# Shaping a nanobody against a bacterial KaiB-domain protein

The target is a bacterial protein containing a KaiB domain, a fold best known from the cyanobacterial circadian clock. The site spans a helix, the exposed edge of a neighbouring strand and nearby loops, mixing hydrophobic side chains with charged ones.

Target sequence: MNEPSSTTGFEAALRDRAQQAYVLRLYVVGLTPASQRAIMRLREICEQHLAGRYQLEVIDIHLQPELAAEADIIATPTLLRLLPEPVVRIVGDLADNHRVLVGLDLRPDE

The binder is a 125-residue nanobody.

Starting sequence: QVQLVESGGGVVQPGRSLRLSCAASGSISSILDMGWYRQAPGKQRELVASINVDDGSTNYADSVKGRFTISRDNSKNTMYLQMNSLKPEDTAVYYCYAFALIKGPPGGLLAGDYWGQGTQVTVSS

Predicted starting complex, target first:
Amino acid sequence: MNEPSSTTGFEAALRDRAQQAYVLRLYVVGLTPASQRAIMRLREICEQHLAGRYQLEVIDIHLQPELAAEADIIATPTLLRLLPEPVVRIVGDLADNHRVLVGLDLRPDE
Amino acid sequence: QVQLVESGGGVVQPGRSLRLSCAASGSISSILDMGWYRQAPGKQRELVASINVDDGSTNYADSVKGRFTISRDNSKNTMYLQMNSLKPEDTAVYYCYAFALIKGPPGGLLAGDYWGQGTQVTVSS
């Protein structure tokens, strides 16, 4: 087993298989206090369950409506899990930890 | 592209005060959370104080409660740590921390954690 401080083909392969990366995108209308609370909640969940294994992008559809149209976003907030496949869509109030955890296929008690 | 710059560190006698400042600059769309961490030689980095940008609520390490005060100015991109009644055990490098949204590649915003380079605080007689 190779040391974690060096990058080899074996260590890279283990990271790719064991550390499946999550790519998350949150669509909101404005960076309102409600949107900011949703982002902070999502960060908390990701740090607890996906530390070091996620990227979180935020799309303000008021500023970039074409990006919402491309993703067929019809309600906000909407969270997309783009990776791992399949794509998952979580629509509505993201303050509910249970809905977010289920949608991200994460264990609720961890 | 995002820079956090600390200032206000120095060498002081026990019982004296220092005020640290942290200025955030770069392509920052929004700062959501800010705080101060410190690291003494041979020890792990520890939280000193944090402030939630949305509601202004604060959190302090037990070792500094009643002596240190975290605050932000109206710009929301600068924060301060007022350190009163300093003790030798407060000697450390103090790091500014922020959780922020910056411009991302496809025109969206990326959420990320950002750290300053640190400022030395030394409390000794």

Residues are numbered sequentially along each chain, without an antibody numbering scheme. All structures and outcomes here are in silico predictions, not measurements.

At the start, the nanobody's CDR1 loop and Phe99 in CDR3 rest on the target's helix around Ile39 and Met40. Further along CDR3, Leu109 and Ala111 make backbone hydrogen bonds to the target's strand. Each candidate edits the running best, initially this starting design, and is compared with it.

## The strand edge and the helix face

What does Leu109→Val do in CDR3?

Result: Predicted binding is much weaker. Leu109 pairs its backbone with the target's Val58, and with valine the model finds no convincing docked arrangement. Valine offers the same backbone groups, so its shorter, branched side chain is the likely problem.

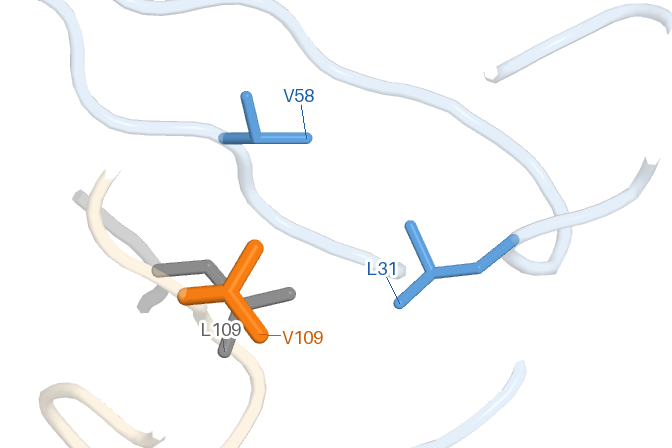
Leu109→Val near the target's Leu31 and Val58, with the old side chain in gray, the new one in orange and target residues in blue. Only one of the repeated predictions is pictured each time, with dashes for its possible hydrogen bonds; the text goes by what most predictions agree on, which may be fewer bonds.

How does Leu32→Asn/Asp113→Trp, spanning CDR1 and CDR3, fare?

Result: Predicted affinity decreases sharply, and the binder's placement becomes uncertain. Leu32 lies against the target's Gln36, Ile39 and Met40, a largely greasy surface that probably suits asparagine poorly. Asp113 sits near the target's like-charged Glu47 but forms a salt bridge with its Arg43, which tryptophan cannot do. Either edit could be responsible.

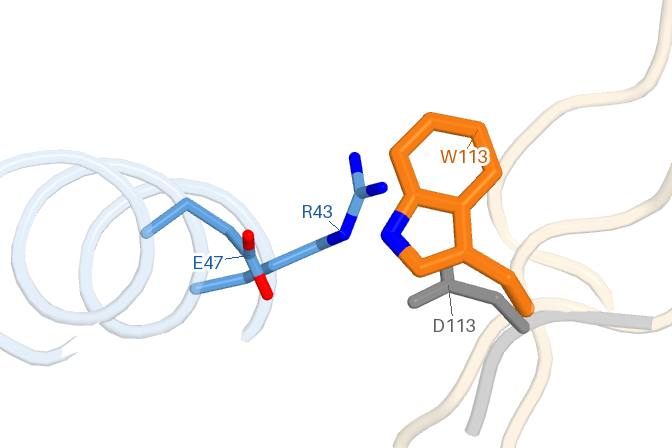
Asp113→Trp near the target's Arg43 and Glu47, with the variant laid onto the earlier design's pose.

What happens with Phe99→Thr?

Result: The candidate underperforms badly in silico. Phe99's ring covers the target's Ile39, Met40 and Arg43 together. Threonine is probably too small to span them, and no reliable complex emerges.

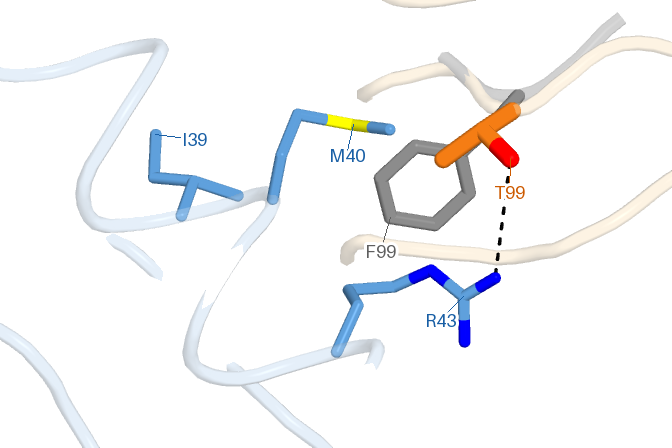
Phe99→Thr beside the target's Ile39, Met40 and Arg43.

What about Leu109→Val/Ala111→Ile?

Result: The pair is predicted to weaken binding greatly. Both positions hydrogen-bond to the target's strand, and Ala111 also nestles against its Leu56. The model cannot place this variant with confidence, but valine alone has that effect, so we learn little about isoleucine.

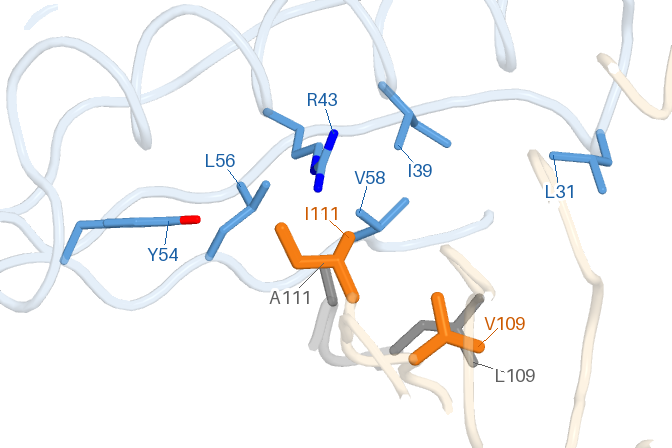
Leu109→Val/Ala111→Ile, with target residues including Leu31, Leu56 and Val58.

How does Phe99→Asp/Ala111→Leu compare?

Result: Predicted binding is far weaker, with no dependable docking. Aspartate might complement the target's Arg43, but it puts a charge where the ring covered Ile39 and Met40. Leucine may also crowd the target's Leu56, though the two effects cannot be separated.

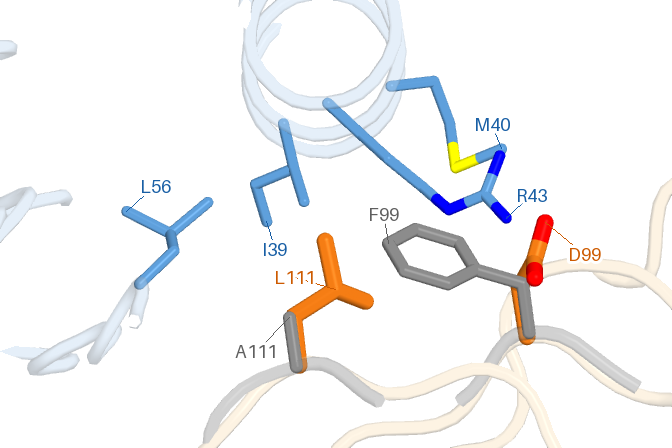
Phe99→Asp/Ala111→Leu near the target's Ile39, Met40, Arg43 and Leu56.

What comes of Asp54→Glu/Leu109→Pro, in CDR2 and CDR3?

Result: Predicted affinity drops steeply, and the binding geometry is unresolved. Asp54 only grazes the target's Pro33, Gln36 and Arg37. Proline is the likelier culprit, since it lacks the backbone NH used in strand pairing and replaces the leucine opposite the target's Val58.

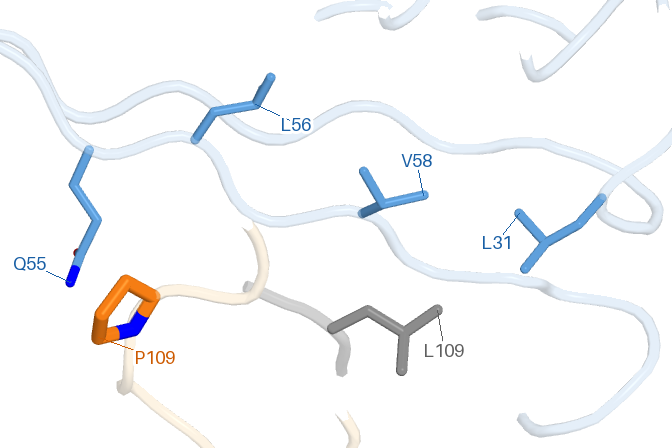
Leu109→Pro near the target's Leu31, Leu56 and Val58, with the variant superimposed on the earlier design's pose.

And Phe99→Arg?

Result: This edit is predicted to weaken binding severely. Arginine is long, but it would bring a positive charge next to the target's Arg43 and cover Ile39 and Met40 less well than a ring. Again the model settles on no trustworthy arrangement.

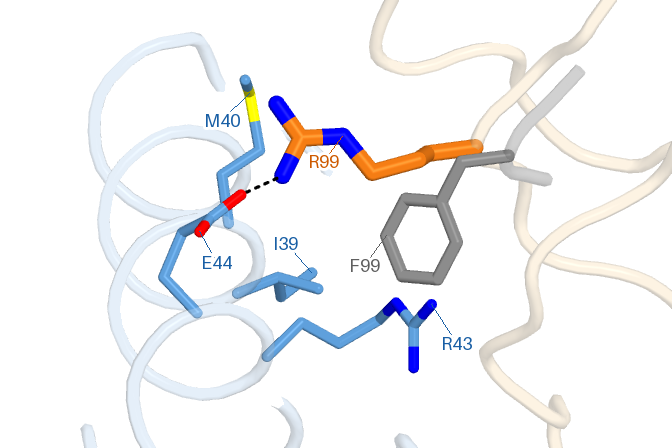
Phe99→Arg among the target's Ile39, Met40, Arg43 and Glu44.

## The CDR3 loop along the strand

What does Gly108→Gln do?

Result: Predicted binding is weaker. Gly108 skims the target's Glu57, Val58, Ile59 and Gln64. Glutamine gains contact with Ile59, while the binder's Leu110 loses its contact with the target's Gln55. A polar amide may be a poor partner for isoleucine, but the contacts alone do not settle the cause.

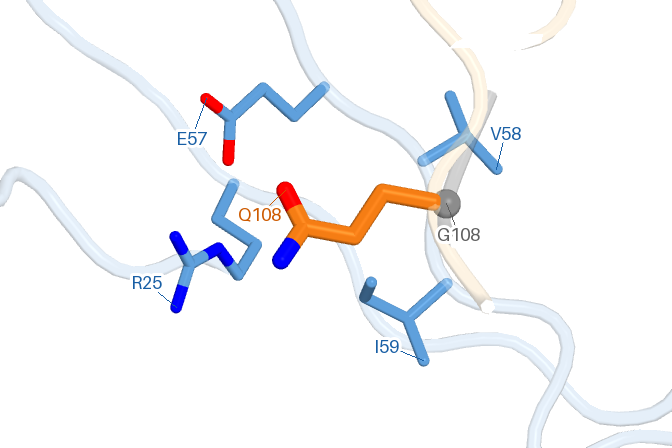
Gly108→Gln beside the target's Arg25, Glu57, Val58 and Ile59.

What is the effect of Leu109→Ala?

Result: Predicted affinity decreases by a wide margin. The backbone hydrogen bond to the target's Val58 survives, so that contact does not explain the loss. Taken with valine, this suggests that leucine's bulk and reach help seat the loop.

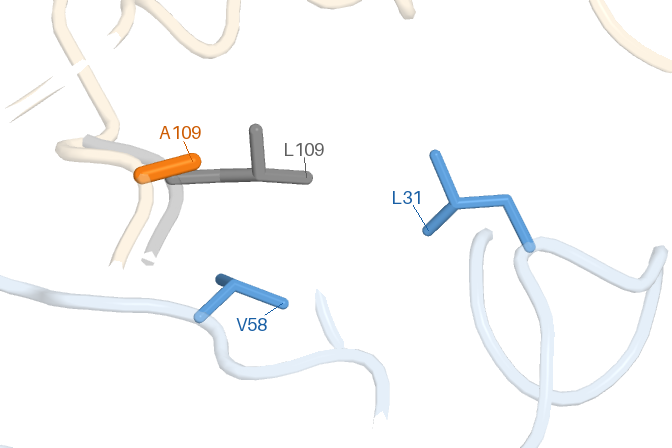
Leu109→Ala near the target's Leu31 and Val58.

How does Phe99→Leu/Gly107→Asn perform?

Result: It underperforms heavily in silico, without a credible docked structure. Leucine keeps position 99 hydrophobic but has no flat ring to lay across the target's helix. Asparagine may also disturb the turn where Gly107's backbone bonds to the target's Gln64. The starting design remains the running best.

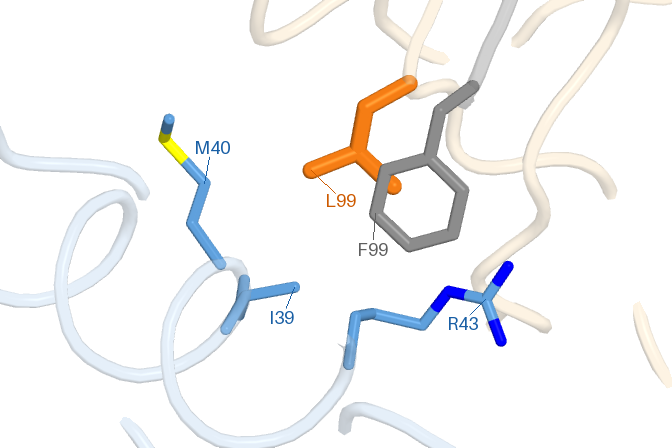
Phe99→Leu against the target's Ile39, Met40 and Arg43.

What follows from Pro106→Arg?

Result: Predicted binding is stronger, and this becomes the running best. Pro106 has no persistent contact with the target. Arginine forms a salt bridge with the target's Glu57 and a backbone hydrogen bond to its Gln64, despite approaching the positive Arg25. Elsewhere, the binder's Leu109 now meets the target's Leu31, while Leu110 leaves the target's Gln55. The gain could come from the new bonds or from releasing proline's constraint on the loop.

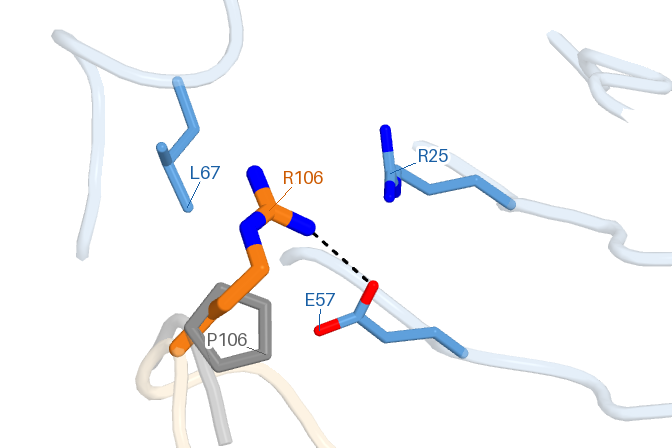
Pro106→Arg near the target's Arg25, Glu57 and Leu67.

Where does Ala100→Leu/Arg106→Gly lead?

Result: Predicted affinity is about unchanged, so Ala100 and Arg106 stay. Position 100 makes no lasting target contact with either side chain. Glycine gives up the salt bridge, escapes the target's Arg25 and only brushes its Gln64 and Leu67. Unless leucine compensates indirectly, removing proline may matter more than adding a charge.

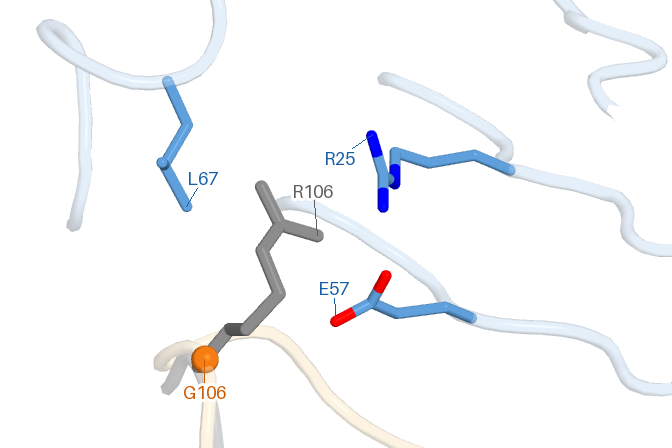
Arg106→Gly, with the target's Arg25, Glu57 and Leu67.

What does Gly107→Phe/Leu109→Gly bring?

Result: Predicted binding is much weaker, and neither edit is kept. Where Gly107 now scarcely meets the target's Gln64, phenylalanine lies against Leu63 and Gln64 and makes backbone bonds to Asp60 and Gln64. The binder's Leu101 also reaches the target's Val58. Gly109 keeps the strand pairing but loses contact with the target's Leu31. That loss plausibly outweighs the additions, given the other substitutions at 109, though phenylalanine is not tested alone.

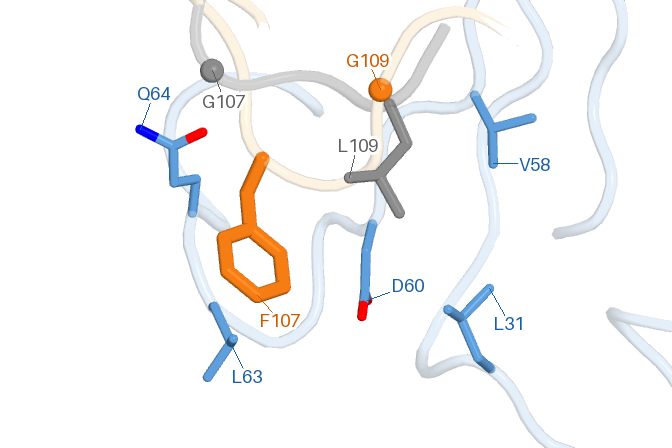
Gly107→Phe/Leu109→Gly near the target's Leu31, Val58, Asp60, Leu63 and Gln64.

## CDR1 and CDR2 at the helix

What does Asp54→Glu do by itself?

Result: Predicted affinity increases, and the edit joins the running best. Asp54 at this stage rests on the target's Pro33. Glutamate keeps that contact, adds Gln36 and forms a salt bridge with Arg37, apparently because one extra methylene brings the charge within reach. This supports blaming proline in the earlier pairing.

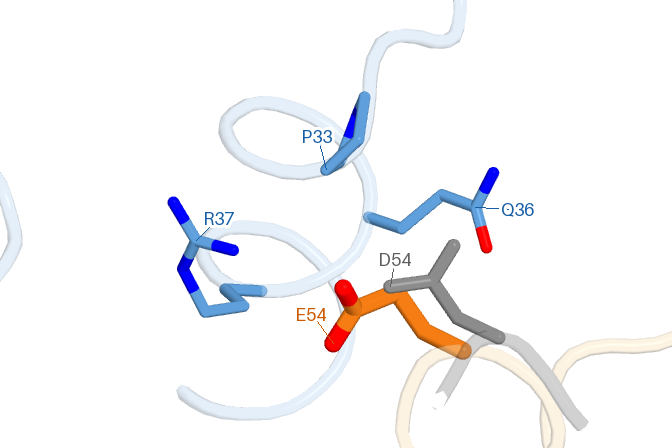
Asp54→Glu beside the target's Pro33, Gln36 and Arg37.

How does Ser30→Leu/Asp33→Leu fare in CDR1?

Result: The pair outperforms the running best in silico and is carried forward. Ser30 hardly reaches the target's Leu31, whereas leucine settles against both Leu31 and Gln36. Leu33 keeps contact with the target's Met40 but gives up the salt bridge that Asp33 by now makes with Arg43. More hydrophobic coverage seems to repay that loss, although neither edit can be credited alone.

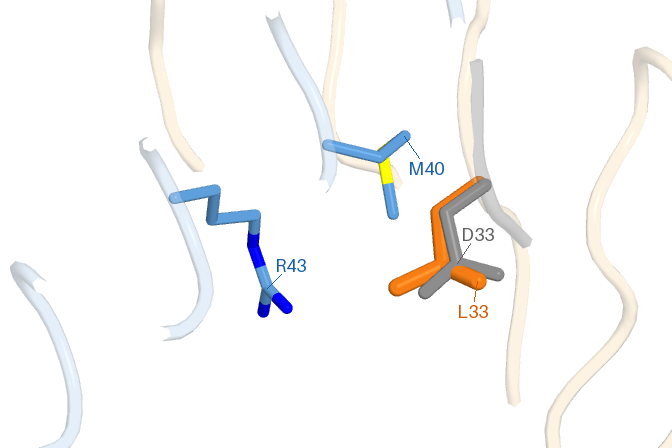
Asp33→Leu next to the target's Met40 and Arg43.

What happens with Leu30→Ile/Phe99→Met?

Result: Predicted affinity falls substantially, so Leu30 and Phe99 remain. Isoleucine pulls back from the target's Leu31 and Gln36, and methionine holds Met40 and Arg43 but misses Ile39.

The changes spread. The binder's Glu54, Tyr97 and Gly108 lose their bonds to the target's Arg37, Arg43 and Gln64, respectively. Its Leu101 and Leu110 gain contacts with the target's Ile39 and Gln55, and its Asp113 regains the bridge to Arg43. Both edits preserve hydrophobicity, so shape is the likely issue.

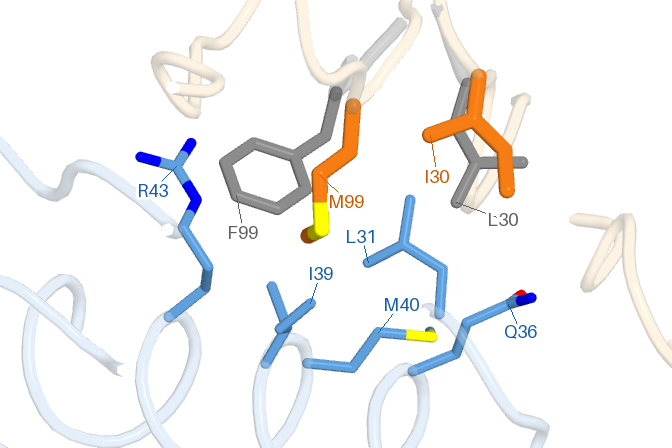
Leu30→Ile/Phe99→Met among the target's Leu31, Gln36, Ile39, Met40 and Arg43.

## The two flanks of the site

What about Ser29→Thr/Gly108→Ile, in CDR1 and CDR3?

Result: These edits are predicted to strengthen binding, and both are kept. Thr29 lightly touches the target's Leu31, where serine had no regular contact. Ile108 trades glycine's backbone bond to the target's Gln64 for packing against Glu57, Ile59 and Leu67. The binder's Arg106 also loses its bond to Gln64, moves away from the target's Arg25 and rests on its Leu67.

Isoleucine plausibly suits this hydrophobic patch better than glutamine did, but it arrives with a second edit and in a changed loop.

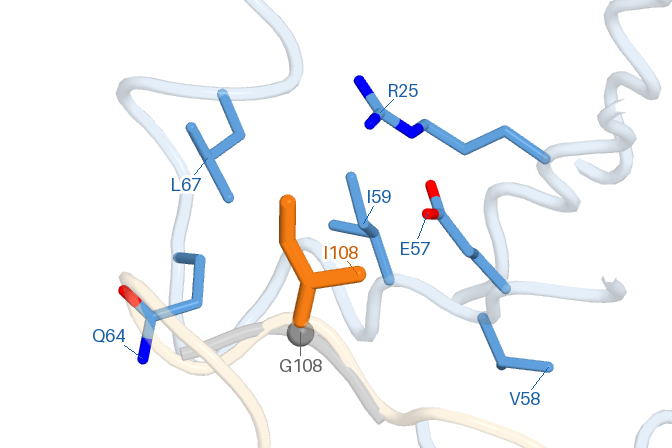
Gly108→Ile with the target's Arg25, Glu57, Val58, Ile59, Gln64 and Leu67.

## The whole interface

That candidate is the best overall, carrying Ser29→Thr/Ser30→Leu/Asp33→Leu/Asp54→Glu/Pro106→Arg/Gly108→Ile. Its predicted binding is far stronger than the starting design's, and its interface is modelled with confidence.

Final sequence: QVQLVESGGGVVQPGRSLRLSCAASGSITLILLMGWYRQAPGKQRELVASINVEDGSTNYADSVKGRFTISRDNSKNTMYLQMNSLKPEDTAVYYCYAFALIKGPRGILLAGDYWGQGTQVTVSS

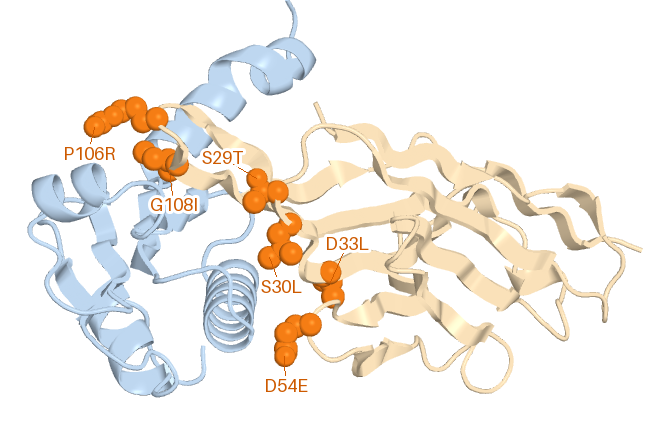
The final complex, with the target in pale blue, the binder in pale orange and side chains that differ from the start as orange spheres.

## What this target wants from a binder

On the helix, the predictions favor the binder's Phe99 ring spread over the target's Ile39, Met40 and Arg43. Around it, the binder's leucines at 30, 32, 33 and 101 cover the target's surface from Leu31 to Met40, and Tyr97 hydrogen-bonds to the target's Arg43.

On the strand, they favor backbone pairing from the binder's Leu109 and Ala111 to the target's Val58 and Leu56. Position 109 appears to need leucine's full side chain, which ends up against the target's Leu31 and Val58. A hydrophobic residue at 108, reaching the target's Ile59 and Leu67, also looks useful.

At the rim, they favor glutamate at binder position 54, long enough to reach the target's Arg37. Arginine at 106 ultimately pairs with the target's Glu70, but the evidence that its charge is needed is thin.

The predictions argue against replacing Phe99, shortening Leu109, or placing proline at 109 or glutamine at 108. They also caution against judging by added contacts, since several candidates gain new ones while their predicted binding weakens.